A tyrosine, set on a strand near a lysine and a tryptophan, marked the site where an antibody Fv met its target, a nucleotidyltransferase from unclassified Eubacteriales. All structures and binding changes described here were computed, not measured.

Target sequence: MRVEIIIGGGVESMADGVIELIVTIVEDYAREIRKRENEVAGIYLYGSYAKGVSSSDSDIDVAIVIDRKEVDVFDEQLKYMRYRRKIDTRIEPHIFIKDELSSDIFWGSIKNQLIKIA

Starting design: VH: QVQLVQSGAEVKKPGSSVKVSCKASGGSIKNNFISWVRQAPGQGLEWMGGIIPIYGTANYAQKFQGRVTITADESTSTAYMELSSLRSEDTAVYYCARDIGEGRFRYGGGLGALDIWGQGTTVTVSS VL: QSALTQPASVSASPGQSITISCTGTSSDIGDYGSVSWYQQHPGKAPKLLIFDNFLLGSGVSHRFSGSKSGNTASLTISGLQAEDEADYYCSSSTRTKTLVFGTGTKVTVL

Co-folded model of the target and the binder:
Amino acid sequence: MRVEIIIGGGVESMADGVIELIVTIVEDYAREIRKRENEVAGIYLYGSYAKGVSSSDSDIDVAIVIDRKEVDVFDEQLKYMRYRRKIDTRIEPHIFIKDELSSDIFWGSIKNQLIKIA
Amino acid sequence: QVQLVQSGAEVKKPGSSVKVSCKASGGSIKNNFISWVRQAPGQGLEWMGGIIPIYGTANYAQKFQGRVTITADESTSTAYMELSSLRSEDTAVYYCARDIGEGRFRYGGGLGALDIWGQGTTVTVSS
Amino acid sequence: QSALTQPASVSASPGQSITISCTGTSSDIGDYGSVSWYQQHPGKAPKLLIFDNFLLGSGVSHRFSGSKSGNTASLTISGLQAEDEADYYCSSSTRTKTLVFGTGTKVTVL
């Protein structure tokens, strides 16, 4: 296991052990989601942790793909923010609608960096 | 932007071995799971195994266990597949391919989705 | 390990939609299997169309879509075009971190 200590909040390559811990945290989050939600098509880690360039101040970016039509993304985001409370408050959920993925510009920017959680 | 370039076609006799190389250009593949897939004439695709170059541990399909050795040299961004004890049934096009996901830790990171493929290497085994 | 089962061939006229099935065991696909779909024209390497069951590959037309239910994955091609005539393969990344391909489907555009 390699560990690199980043002083001053800079961004450097992340050791294998750090990403494994982050994946475990997001797996716990995914279990919490699955207890309450049955229309989630996928849960993925993305962002600086997924790219291996995070710092201690980085959010844990989680993409949540909903398989349901007529979703108010803002209300869904608030709901998923509440699910993180006893898991890790660094988790930053981002809600996507499955049928809109192909036209979603932000999804397009992250889809090649995903780590599948659930 | 990343391209995978494979070594050239080979004609082999039964009982011999073949080693195919797969070199990345336009970027590094050291953190990507690299798979080897073959296709016999008129047949489908068959996964042989793969490796994440920086970790050096290969994973093999059960059918090829014992006859295939997959290695990588992370410093040259090159993966290798060696198939021994060749038979006529091993006549096929052999592809290397990169998994779209990065394997950032030993047990995960890849999605099994091969987004960049080499041009293929034809291996002909004839007596 | 057996290949995933696909129909040997499917044909339709331009503009129509087709669906190609891909069936395996619960250990090959199931809840955890990550299914991909590839298009292969004669003499060419396969091209990734769909990954992780439903995600569209880079630069791939929205006419392609994927889904999975139980142990069966499906590729749908809508608005069929002449250039869609090719061989199509599914694959699954299994629970044991191995990759298994389907038997392949030849699509003919009439």

Numbering runs sequentially along each chain. H: and L: mark the antibody's heavy and light chains, and target residues, such as that tyrosine, Y44, have no prefix.

The first candidate was H:I100->L + H:L111->F + L:D52->R. In CDR-H3, H:I100 had grazed N112 and H:L111 had rested against K116; in CDR-L2, L:D52 had made a hydrogen bond to Y44 and a salt bridge to K116. Predicted affinity decreased, and no reliable pose emerged. Arginine beside K116 would replace attraction with repulsion, although any of the three mutations could have contributed.

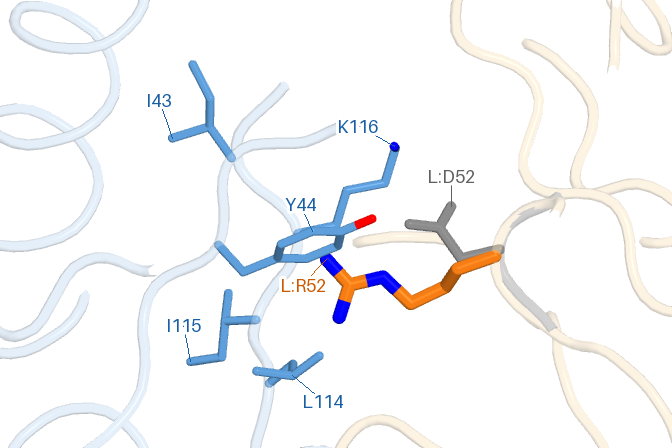
L:D52->R overlaid on the earlier pose near Y44 and K116, with the old side chain gray, the new one orange and target residues blue. Throughout, dashed lines are the polar contacts of just the one model drawn; the text counts only contacts that most of the models share.

H:G109->R added a long, charged side chain at a CDR-H3 position with no lasting target contact. This was a poorer predicted binder than the start and could not be placed with confidence. The loop may have needed glycine's flexibility in this setting.

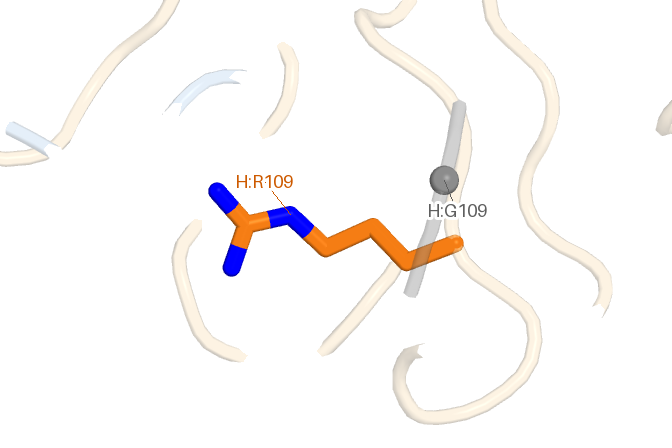
H:G109->R overlaid on the earlier pose, with no target residue close enough to draw.

L:L55->W enlarged a CDR-L2 leucine that had nestled against Y44 and W107. Predicted affinity decreased, leaving the pose uncertain. The indole ring was probably too bulky for the space beside these aromatic residues.

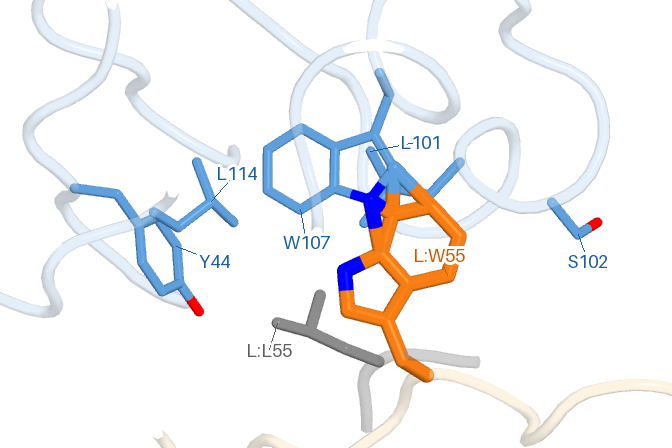
L:L55->W beside Y44, L101 and W107.

Next came H:R104->V + H:G109->R + L:L56->P. H:R104 had lain against I19 and K51 and hydrogen-bonded to the backbone of A50 and K51. H:G109 had no steady partner, and the L:L56 backbone had hydrogen-bonded to K111. Predicted affinity increased, making this the best design so far.

In a shifted pose, H:V104 brushed L114 and I115, while H:R109 lay against V23 and formed a salt bridge with E27. L:P56 settled against L101 and S102, and L:S58 gained a hydrogen bond to K111. Proline may have stiffened CDR-L2 while offering a nonpolar surface. Since H:G109->R alone had been unfavorable, its new contacts probably depended on the accompanying changes, but no single mutation could take the credit.

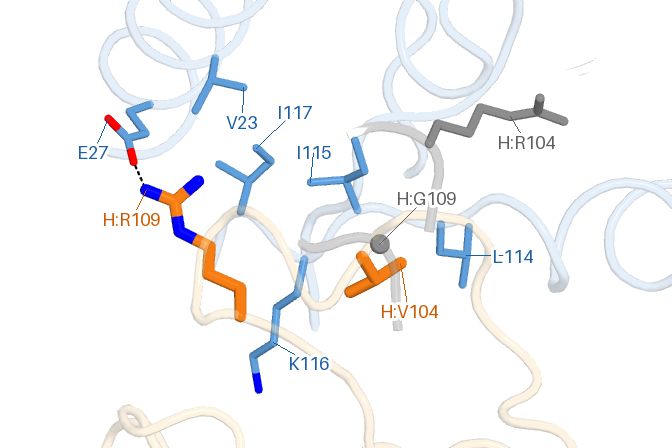
H:R104->V + H:G109->R near V23, E27, L114 and I115, with the old binder overlaid on the new pose.

On this new background, H:I100->N replaced an isoleucine that had leaned on N112. Predicted affinity was essentially unchanged. The asparagine kept that contact and added a hydrogen bond to N112, while L:K97 gained a salt bridge to E4. The cost of stripping water from polar groups may have offset these bonds, and the isoleucine was retained.

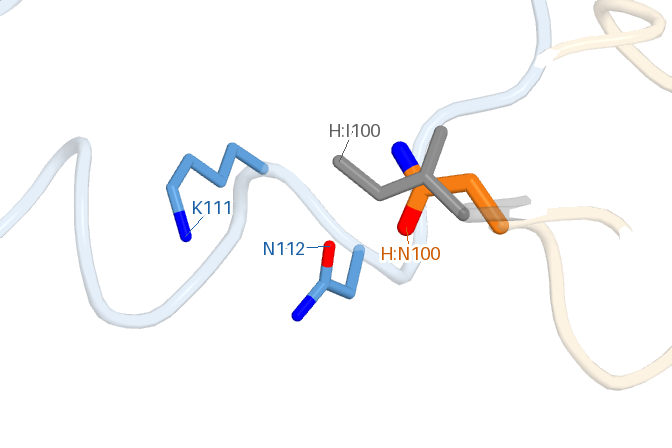
H:I100->N beside K111 and N112.

L:F51->W altered a framework residue, next to L:D52, that had only skimmed K111. The candidate was a far poorer predicted binder, with no dependable pose. So slight a contact could not explain the loss; perhaps the larger ring displaced neighboring CDR-L2.

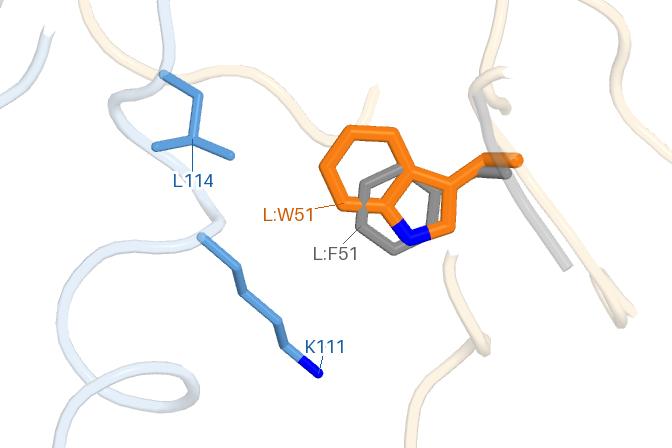
L:F51->W near K111 and L114.

H:N31->E + H:R109->Y + L:P56->N changed a CDR-H1 residue without steady contacts, the arginine that had met V23 and E27, and the proline against L101 and S102. Predicted affinity decreased. The antibody adopted a different pose in which none of the new residues held on to the target. Losing the salt bridge and the proline's packing was a plausible cause, though their effects were not separated.

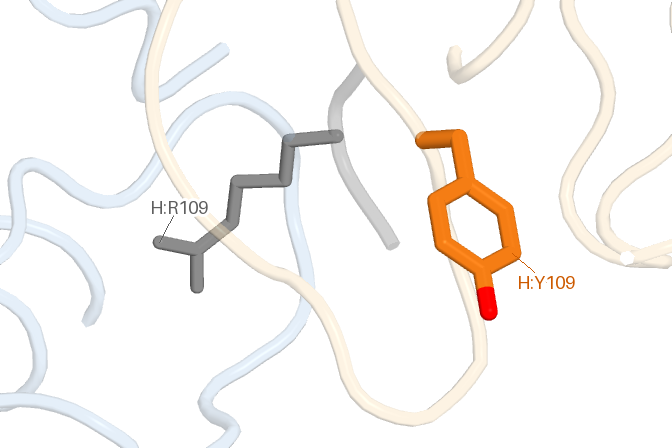
H:R109->Y with the old binder overlaid on the new pose and no target residue close enough to draw.

H:G101->N gave a side chain to a CDR-H3 glycine that had lightly touched N112. The result was a better predicted binder and became the best design so far. H:N101 hydrogen-bonded to the backbone of L114. A short amide suits exposed main-chain groups, and this one probably helped fasten the loop.

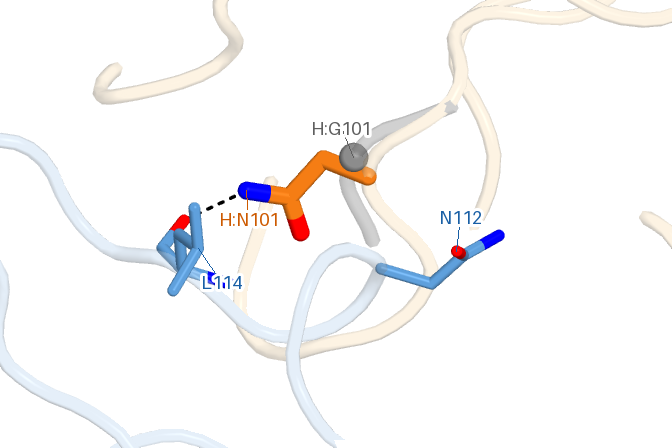
H:G101->N beside N112 and L114.

H:Y107->A removed a CDR-H3 ring that had contacted D16 and I19 and hydrogen-bonded to D16. Predicted affinity held about level, and the mutation was not kept. The pose shifted, leaving the alanine just within reach of E20. The tyrosine's contacts were apparently dispensable, or the shift made up for them.

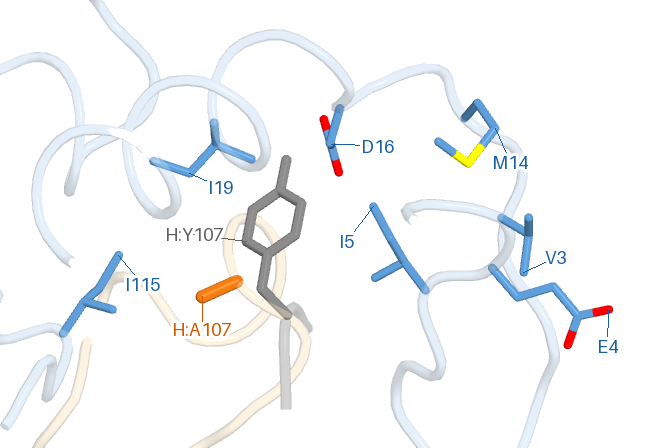
H:Y107->A with target residues including D16, I19 and I115.

The next candidate was H:Y55->L + L:D52->Y + L:L55->M. H:Y55, in CDR-H2, had no regular partner, whereas L:D52 had bridged Y44 and K116 and L:L55 had touched Y44 and W107. Predicted affinity decreased sharply, and no pose could be trusted. Loss of the aspartate's charge was a likely cause, but the other two mutations could also have mattered.

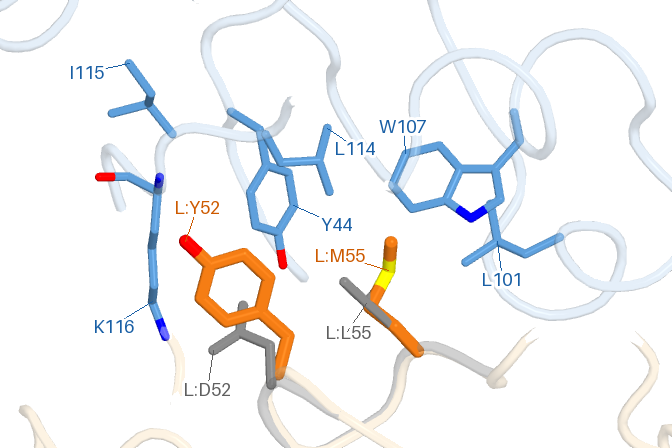
L:D52->Y + L:L55->M overlaid on the earlier pose near Y44, W107 and K116.

H:R106->W exchanged a CDR-H3 arginine, salt-bridged to D16, for an aromatic residue. Predicted affinity scarcely moved, so the arginine stayed. The tryptophan found no steady contact, suggesting that the bridge had contributed little, as is common when water competes for the charges.

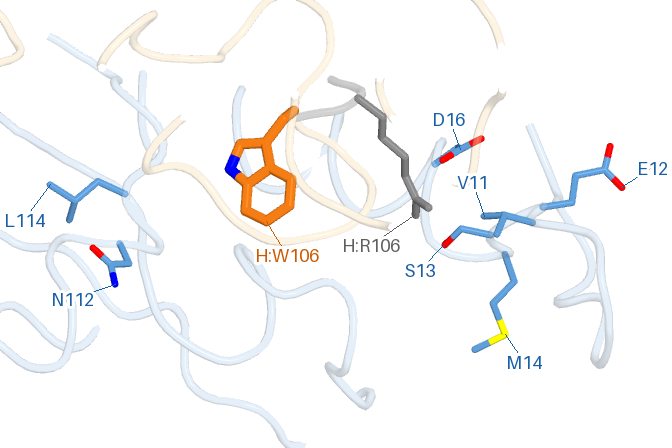
H:R106->W with target residues including M14, D16 and N112.

L:D52->S changed only the aspartate that had engaged Y44 and K116. This candidate was a much poorer predicted binder and had no reliable pose. Serine is small, so crowding was an unlikely explanation. More probably, its neutral hydroxyl could not replace a carboxylate that both accepted a hydrogen bond and paired with lysine. Arginine and tyrosine had lacked that group too.

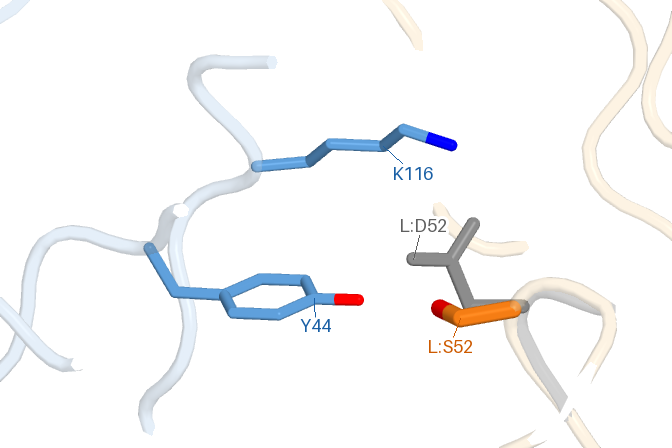
L:D52->S overlaid on the earlier pose beside Y44 and K116.

H:Y107->I put a branched aliphatic side chain in place of the tyrosine that had met D16 and I19. It gave a comparable predicted binder and was set aside. In a shifted pose, the isoleucine made only glancing contact with E20, V23 and I115. As with alanine, the interface seemed able to adjust to losing the ring.

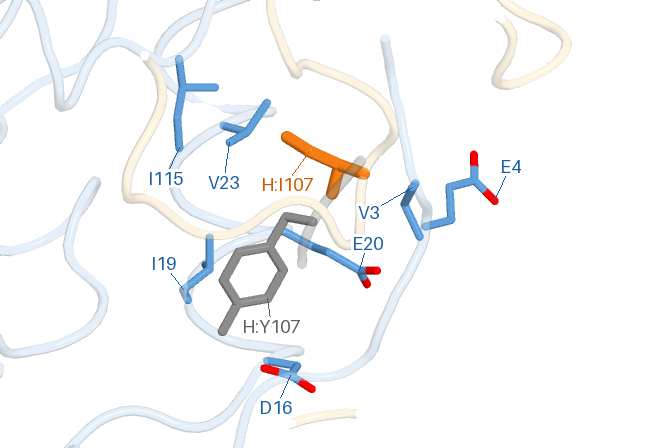
H:Y107->I near D16, I19, E20, V23 and I115.

H:Y55->Q replaced the CDR-H2 tyrosine, which had made no persistent target contact. Predicted affinity increased, and the mutation was carried forward. The glutamine made no steady contact either, and H:Y107 lost its packing against I19, so the contacts did not explain the gain.

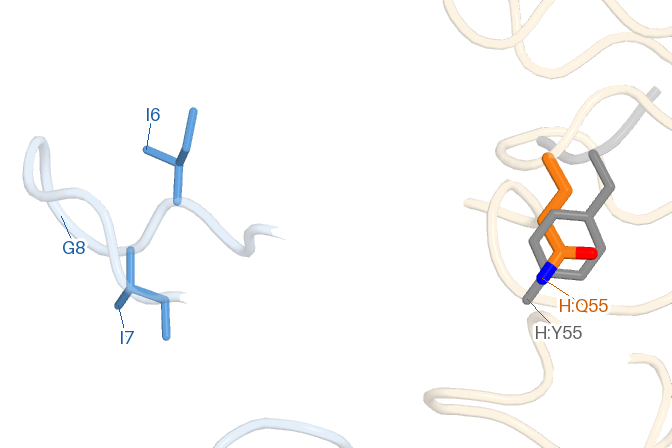
H:Y55->Q with target residues I6, I7 and G8.

With the glutamine in place, H:R106->W again removed the arginine paired with D16. Predicted affinity stayed about the same, and the mutation was not adopted. The tryptophan again lacked a stable partner, and H:I100 no longer packed against N112. Neither lost contact appeared essential.

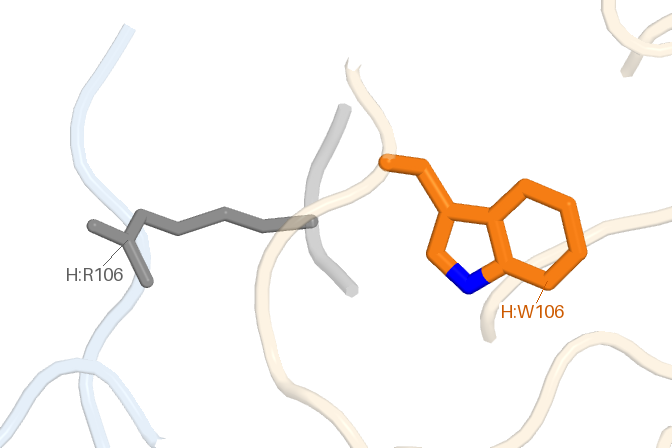
H:R106->W with the old binder overlaid on the new pose and no target residue close enough to draw.

The best design overall carried H:Y55->Q + H:G101->N + H:R104->V + H:G109->R + L:L56->P. It was a far better predicted binder than the start, although its interface was modelled with only moderate confidence.

Final design: VH: QVQLVQSGAEVKKPGSSVKVSCKASGGSIKNNFISWVRQAPGQGLEWMGGIIPIQGTANYAQKFQGRVTITADESTSTAYMELSSLRSEDTAVYYCARDINEGVFRYGRGLGALDIWGQGTTVTVSS VL: QSALTQPASVSASPGQSITISCTGTSSDIGDYGSVSWYQQHPGKAPKLLIFDNFLPGSGVSHRFSGSKSGNTASLTISGLQAEDEADYYCSSSTRTKTLVFGTGTKVTVL

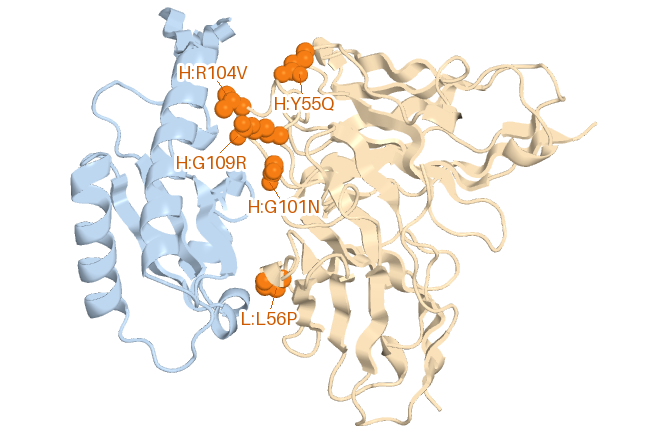
The final complex, with the target pale blue, the binder pale orange and side chains that differ from the start as orange spheres.

For this target, the predictions favored an interface anchored by CDR-L2. The clearest preferences were a carboxylate at L:D52 for Y44 and K116, and a moderately sized hydrophobic side chain at L:L55 for Y44 and W107. Around them, the L:F54 ring covered A41, V65 and K98, L:P56 met L101 and S102, and L:S58 hydrogen-bonded to K111, though none of these three was tested alone.

In CDR-H3, the predictions favored an amide at H:N101 for the L114 backbone. H:V104, which finally rested against K51, and H:R109 were supported only in combination with L:P56, and the bridge to E27 was not among the final contacts. H:I100, H:R106 and H:Y107 tolerated the replacements tried, while H:Q55 was preferred to tyrosine for no evident reason. The changes to avoid were removing the negative charge at L:D52 and introducing tryptophan at L:F51 or L:L55.